# Side-chain swaps in a nanobody against HycH

A lysine on a helix stood out in this site, its positive charge met by a cluster of the binder's polar groups. It belonged to HycH, a formate hydrogenlyase maturation protein from Enterobacterales, and the binder was a nanobody. All structures and binding outcomes here were predicted by a model, and none was measured.

Target: MSETVVFSQLSRKFIDENDATPAEAQQVVYYSLAIGHHLGIIDCLEAALSCPWEAYLAWIATLEEGSEARRKMEGVPKYGEIVIDFNHVQMLAHAFDRALAVQTPEQQAWSKQMLSMLHDIHQESAIYLMVRRHRD

Starting nanobody: QVQLQESGGGLVQPGGSLRLSCAASGLTSNNYMASWYRQAPGKERELVATTLLSLGLTQYADSVKGRFTISRDNAKNTVSLQMNSLKPEDTAVYYCNLFLPGRLNNPEYWGQGTQVTVSS

Numbering is sequential along each chain and follows no antibody scheme. The lysine was the target's Lys112, held by the binder's Tyr37, Asn97 and Glu108. Each variant carried swaps in the nanobody and was compared with the baseline, the best design up to that point.

## Phe99Leu/Gly102Arg

In the binder's CDR3 loop, Phe99 rested against target Lys112 and Ser116, and the backbone of Gly102 hydrogen-bonded to Ser116. As I read the prediction, Phe99Leu/Gly102Arg was a loss for binding, and the baseline stood.

Leu99 kept only Lys112. Arg102 reached target Ala48 and made a backbone hydrogen bond to Asp120 in place of Ser116. The new contacts apparently did not repay those lost, though neither swap could be singled out.

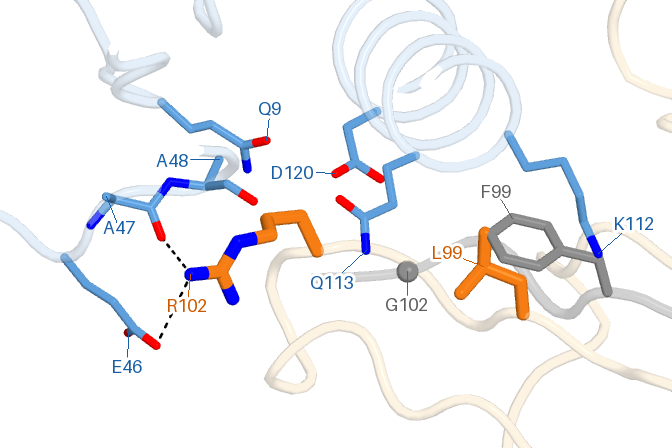
Phe99Leu/Gly102Arg near target Ala48, Lys112 and Asp120, with old side chains gray, new ones orange and target residues blue. In every panel, a dashed line is a polar contact in that particular model; the text follows the consensus of the predictions, so the two can differ.

## Leu57Gln/Arg103Leu

Leu57, in CDR2, lay on target Ala93, His94 and Asp97. Arg103, in CDR3, hydrogen-bonded to target Gln9 and touched Asp120. Leu57Gln/Arg103Leu was expected to lower affinity sharply and was dropped.

The model found no reliable placement for this binder. Adding polarity to a packed surface or removing it near an aspartate could each have hurt.

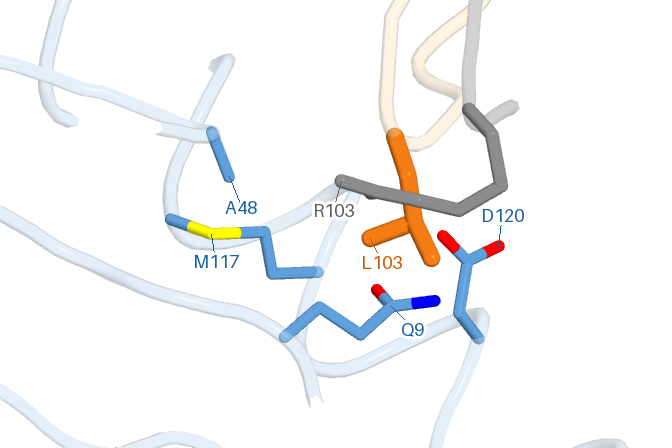
Arg103Leu near target Gln9 and Asp120, with the variant laid onto the earlier pose.

## Gly102Ser/Arg103Leu

These CDR3 neighbors supplied hydrogen bonds to target Ser116 and Gln9, respectively. Per the model, binding after Gly102Ser/Arg103Leu moved far downward, leaving the baseline unchanged.

The pose was again uncertain. Arg103Leu was the common suspect, but serine might also have restricted a backbone shape that glycine allowed.

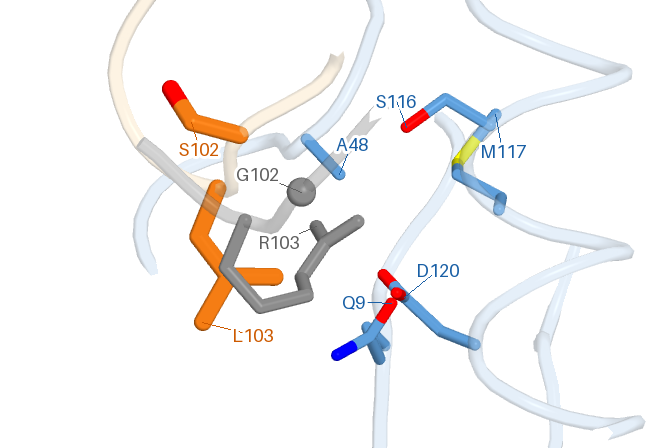
Gly102Ser/Arg103Leu near target Gln9, Ser116 and Asp120.

## Leu55Ile/Asn106Ile

CDR2's Leu55 nestled against target Leu118, His119 and His122, while CDR3's Asn106 hydrogen-bonded to Ser116. If I had to sum up the prediction for Leu55Ile/Asn106Ile, it would be much worse. The baseline stayed.

No trustworthy complex emerged. Isoleucine cannot make asparagine's side-chain hydrogen bond, and it branches closer to the backbone than leucine, so either position could have suffered.

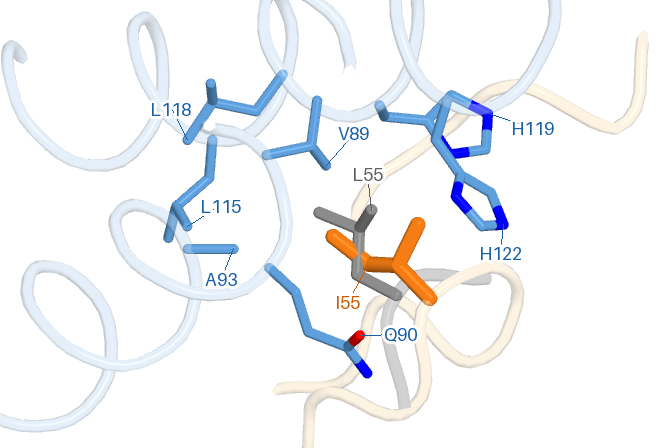
Leu55Ile near target Leu118, His119 and His122.

## Leu55Gly/Phe99Tyr

Leu55 covered the target's Leu118 and nearby histidines, and Phe99 covered Lys112 and Ser116. The modelled interaction of the Leu55Gly/Phe99Tyr variant lost much of the baseline's strength, and it was set aside.

Its docking was too uncertain to interpret. Glycine removed the leucine side chain altogether, a plausible cause, but tyrosine's added hydroxyl could not be cleared.

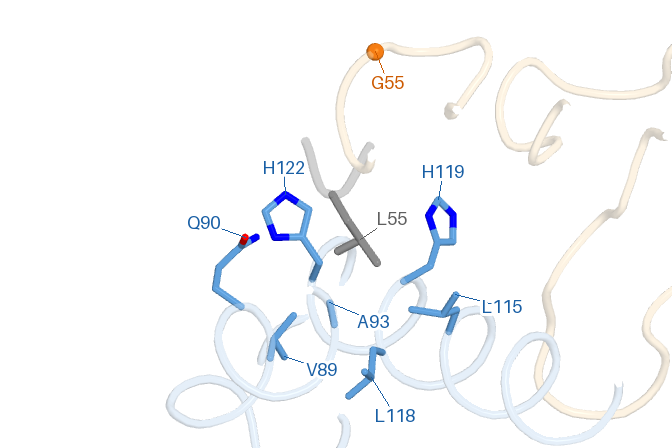
Leu55Gly near target Leu118, His119 and His122, with the variant laid onto the earlier pose.

## Ser54Tyr/Leu55Trp

CDR2's Ser54 hydrogen-bonded to target His119 and, through a backbone contact, to His122. Leu55 leaned on the same histidines. The way I saw it, Ser54Tyr/Leu55Trp was a heavy predicted loss for binding, so the baseline remained.

The model could not settle on a pose. Adjacent large rings may have overfilled a space that suited smaller side chains.

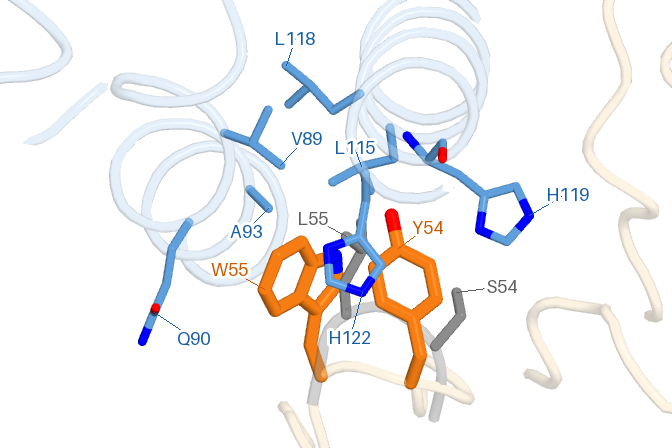
Ser54Tyr/Leu55Trp near target Leu118, His119 and His122.

## Gln59Met/Pro101Lys

Gln59, in CDR2, lay against target Asp97 and Arg98, and Pro101, in CDR3, against Ser116 and His119. Gln59Met/Pro101Lys was expected to lower affinity and was not kept.

Met59 exchanged Arg98 for target Leu100. Lys101 formed a salt bridge with target Asp120 but left proline's partners, and Gly102 lost its bond to Ser116. Exposed salt bridges compete with water, so this one may have been a poor trade.

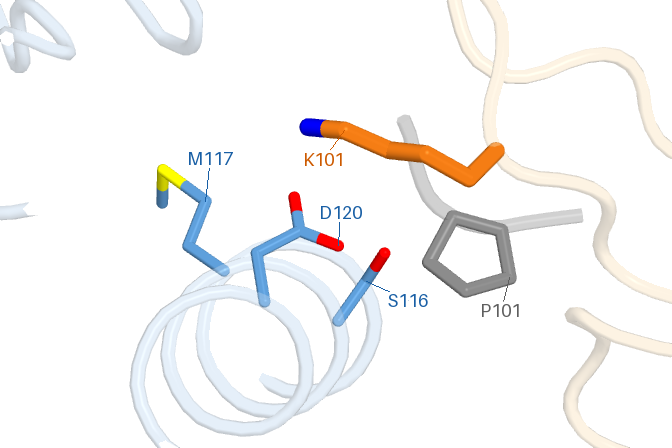
Pro101Lys near target Ser116 and Asp120, with the old binder laid onto the new pose.

## Pro101Leu

Here the proline touching target Ser116 and His119 was swapped alone. Per the model, binding after Pro101Leu moved far upward, and this variant became the baseline.

Leu101 kept both partners, and the binder's Leu52 now met target Leu115. Leucine probably covered this part of the helix more fully, and removing proline's ring may have let the loop settle.

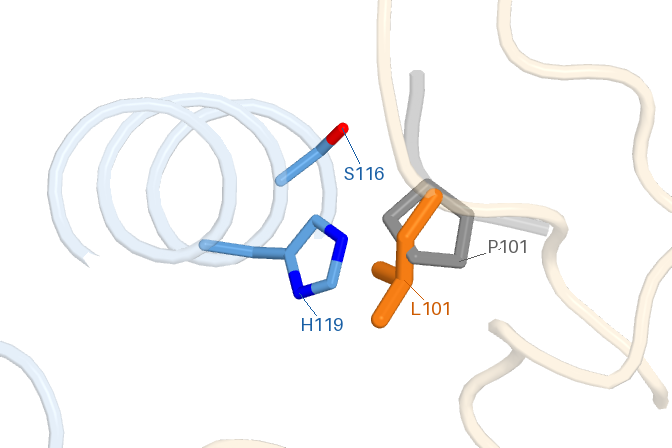
Pro101Leu against target Ser116 and His119.

## Phe99Gln

In the new baseline, the binder's Phe99 lay against target Lys112 and Gln113. In a word, the prediction for Phe99Gln was worse, and phenylalanine stayed.

Gln99 only grazed Lys112, and the binder's Leu52 lost target Leu115. Lysine has a long hydrocarbon stem beneath its charge, which a broad ring likely covered better than an amide could.

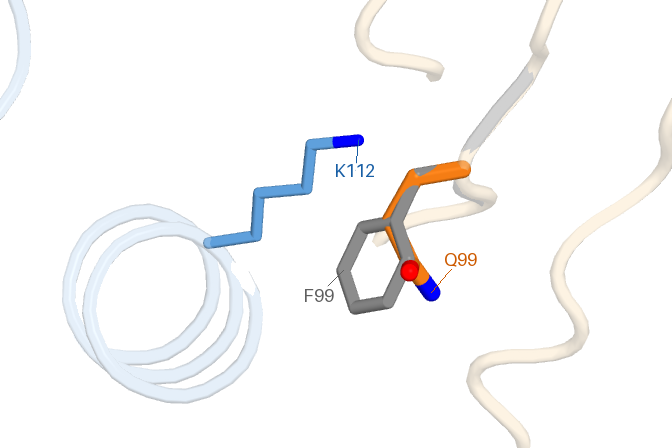
Phe99Gln beside target Lys112, with the old binder laid onto the new pose.

## Leu101Lys

The binder's Leu101 sat on target Ser116 and His119. The modelled interaction of the Leu101Lys variant lost a great deal of strength against the baseline, which kept its leucine.

As before, Lys101 paired with target Asp120 while Gly102 lost its bond to Ser116. With no accompanying swap, this suggested that packing on the helix was worth more than the salt bridge.

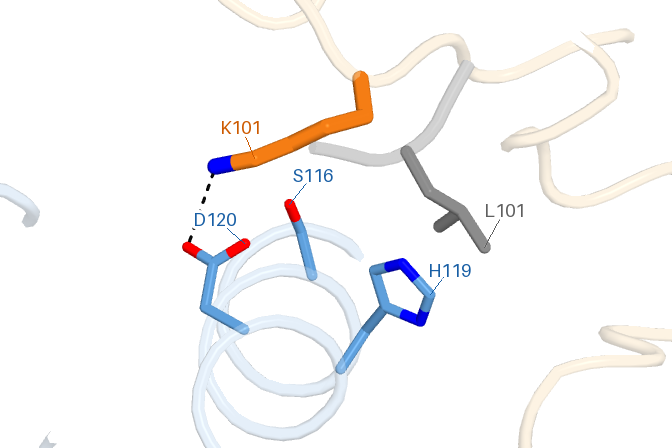
Leu101Lys near target Ser116, His119 and Asp120.

## Met33Phe

Met33, in CDR1, touched target Leu115. To my eye, Met33Phe was a large predicted loss for binding, and it went no further.

Phe33 reached target Leu100 and Lys112 as well as Leu115, but the binder's Leu52 lost Leu115. The rigid ring may have crowded its surroundings: touching more of the target need not mean fitting it better.

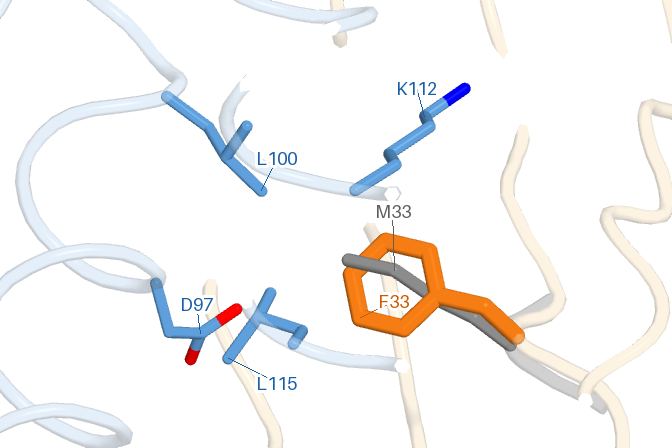
Met33Phe among target Leu100, Lys112 and Leu115.

## Leu55Asn/Leu101Phe

Both binder leucines touched target His119, with Leu55 also on Leu118 and His122, and Leu101 on Ser116. Leu55Asn/Leu101Phe was expected to lower affinity severely and was discarded.

No dependable pose was available to explain it. Asparagine may have been too polar at 55, or phenylalanine too bulky at 101.

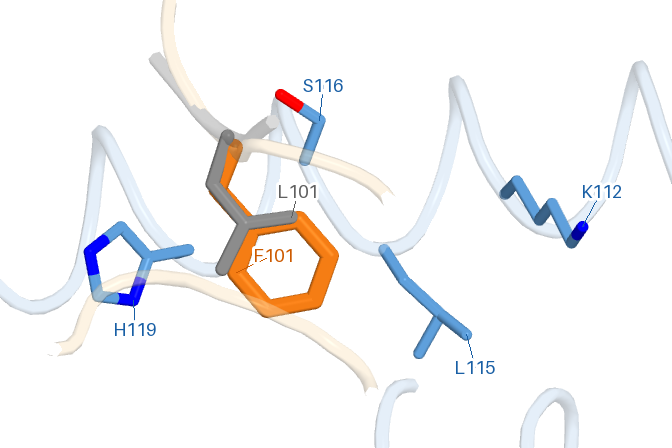
Leu101Phe near target Ser116 and His119.

## Leu57Tyr

The binder's Leu57 rested on target Ala93, His94 and Asp97. Per the model, binding after Leu57Tyr moved steeply downward, so leucine was retained.

Tyr57 kept those partners and added hydrogen bonding to target Gln90, including its backbone. The contacts did not explain the decline.

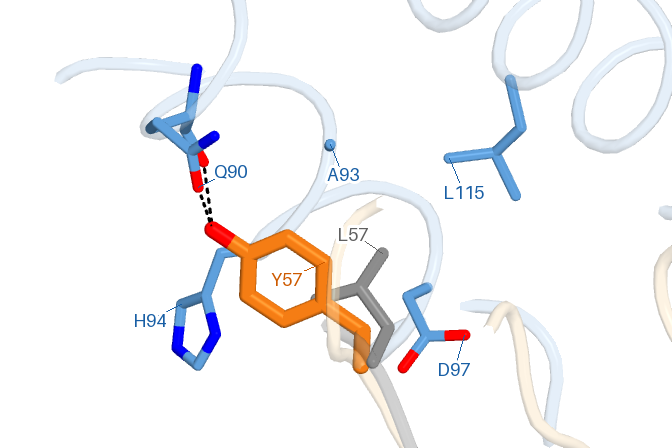
Leu57Tyr near target Gln90, Ala93, His94 and Asp97.

## Gln59Lys

The binder's neutral Gln59 touched the target's oppositely charged Asp97 and Arg98. Summed up briefly, the prediction for Gln59Lys was far worse, and the baseline held.

Lys59 still touched Asp97 but brought its positive charge close to Arg98. Repulsion was the likely cost, one that glutamine avoided.

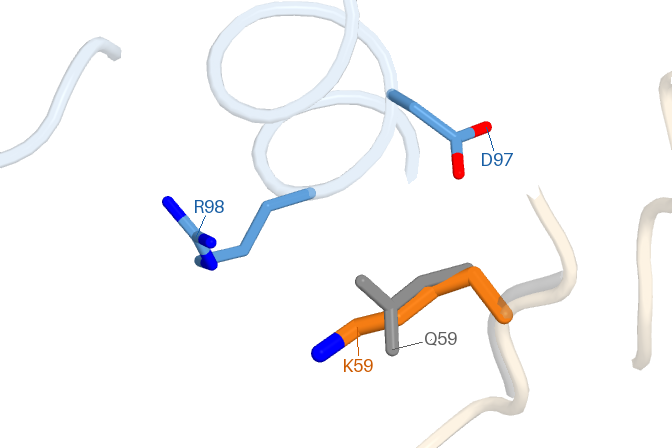
Gln59Lys beside target Asp97 and Arg98.

## Met33Ile/Leu104Gly

CDR1's Met33 contacted target Leu115, while CDR3's Leu104 had no lasting contact with the target. The modelled interaction of the Met33Ile/Leu104Gly variant gained strength, making it the new baseline.

Ile33 touched both Lys112 and Leu115 and, unlike phenylalanine, left the binder's Leu52 on Leu115. Gly104 stayed off the target. Compact packing at 33 was a plausible reason, but glycine could have changed the loop's shape, so the credit belonged to the pair.

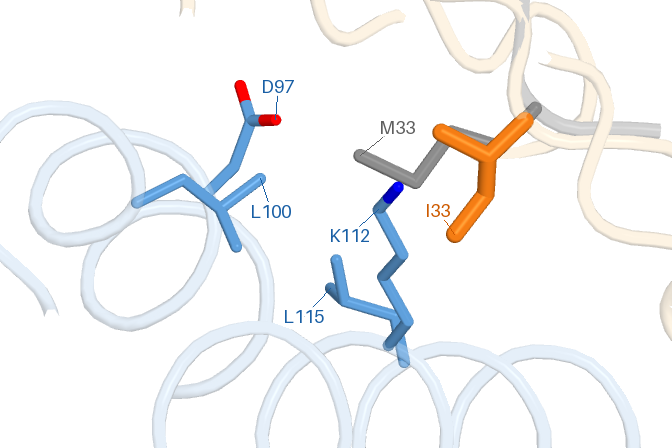
Met33Ile near target Lys112 and Leu115.

## Leu55Ile/Thr58Asp

In CDR2, Leu55 still lay on target Leu118, His119 and His122, and Thr58 just brushed Asp97. As I read it, Leu55Ile/Thr58Asp was a large predicted loss for binding, and the baseline stood.

Ile55 left those partners for target Ala93, and the binder's Ser54 lost its backbone bond with His122. Asp58 had only marginal contact with Asp97. Altered branching may have dislodged the loop, though the added negative charge could also have contributed.

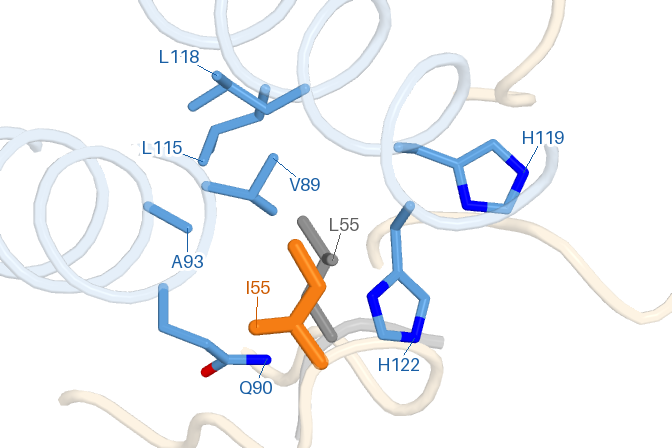
Leu55Ile near target Ala93, Leu118, His119 and His122.

## The resulting design and what HycH wanted

The best design overall carried Met33Ile/Pro101Leu/Leu104Gly. It was predicted to bind far better than the start, with a confidently modelled interface.

Final nanobody: QVQLQESGGGLVQPGGSLRLSCAASGLTSNNYIASWYRQAPGKERELVATTLLSLGLTQYADSVKGRFTISRDNAKNTVSLQMNSLKPEDTAVYYCNLFLLGRGNNPEYWGQGTQVTVSS

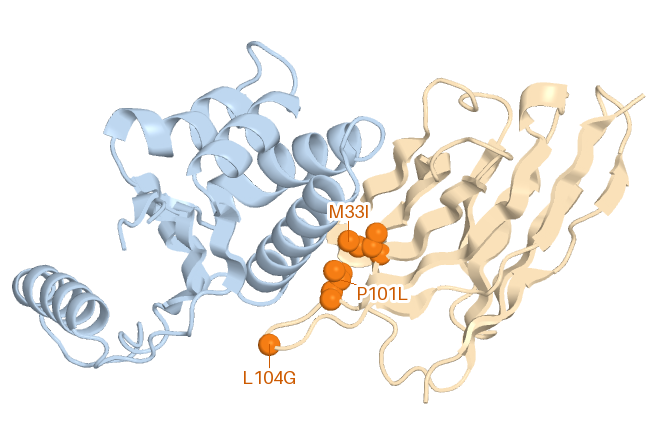
The final complex, with the target pale blue, the binder pale orange and side chains that differ from the start as orange spheres.

The predictions favored close hydrophobic cover along the target helix from Lys112 to His122. On the binder, that meant leucine at 101 against Ser116 and His119, phenylalanine at 99 against Lys112 and Gln113, and a compact side chain such as Ile33 sharing Leu115 with Leu52. Leucine at 55 also appeared important, although every swap there came with another. On the helix bearing target Asp97 and Arg98, the model preferred the binder's Leu57 and a neutral, polar Gln59.

Polar contacts framed this packing. The binder's Tyr37, Asn97 and Glu108 held target Lys112, Gly102 and Asn106 bonded to Ser116, and Ser54 engaged His119 and His122. These persisted in the best design, but none was tested alone. Nor was the binder's Arg103, which ended up against target Leu45.

The predictions disfavored phenylalanine at binder position 33, tyrosine at 57, glutamine at 99, and lysine at 59 or 101. Across the site, they favored side chains that fitted without disturbing their neighbors over ones that merely reached a new partner.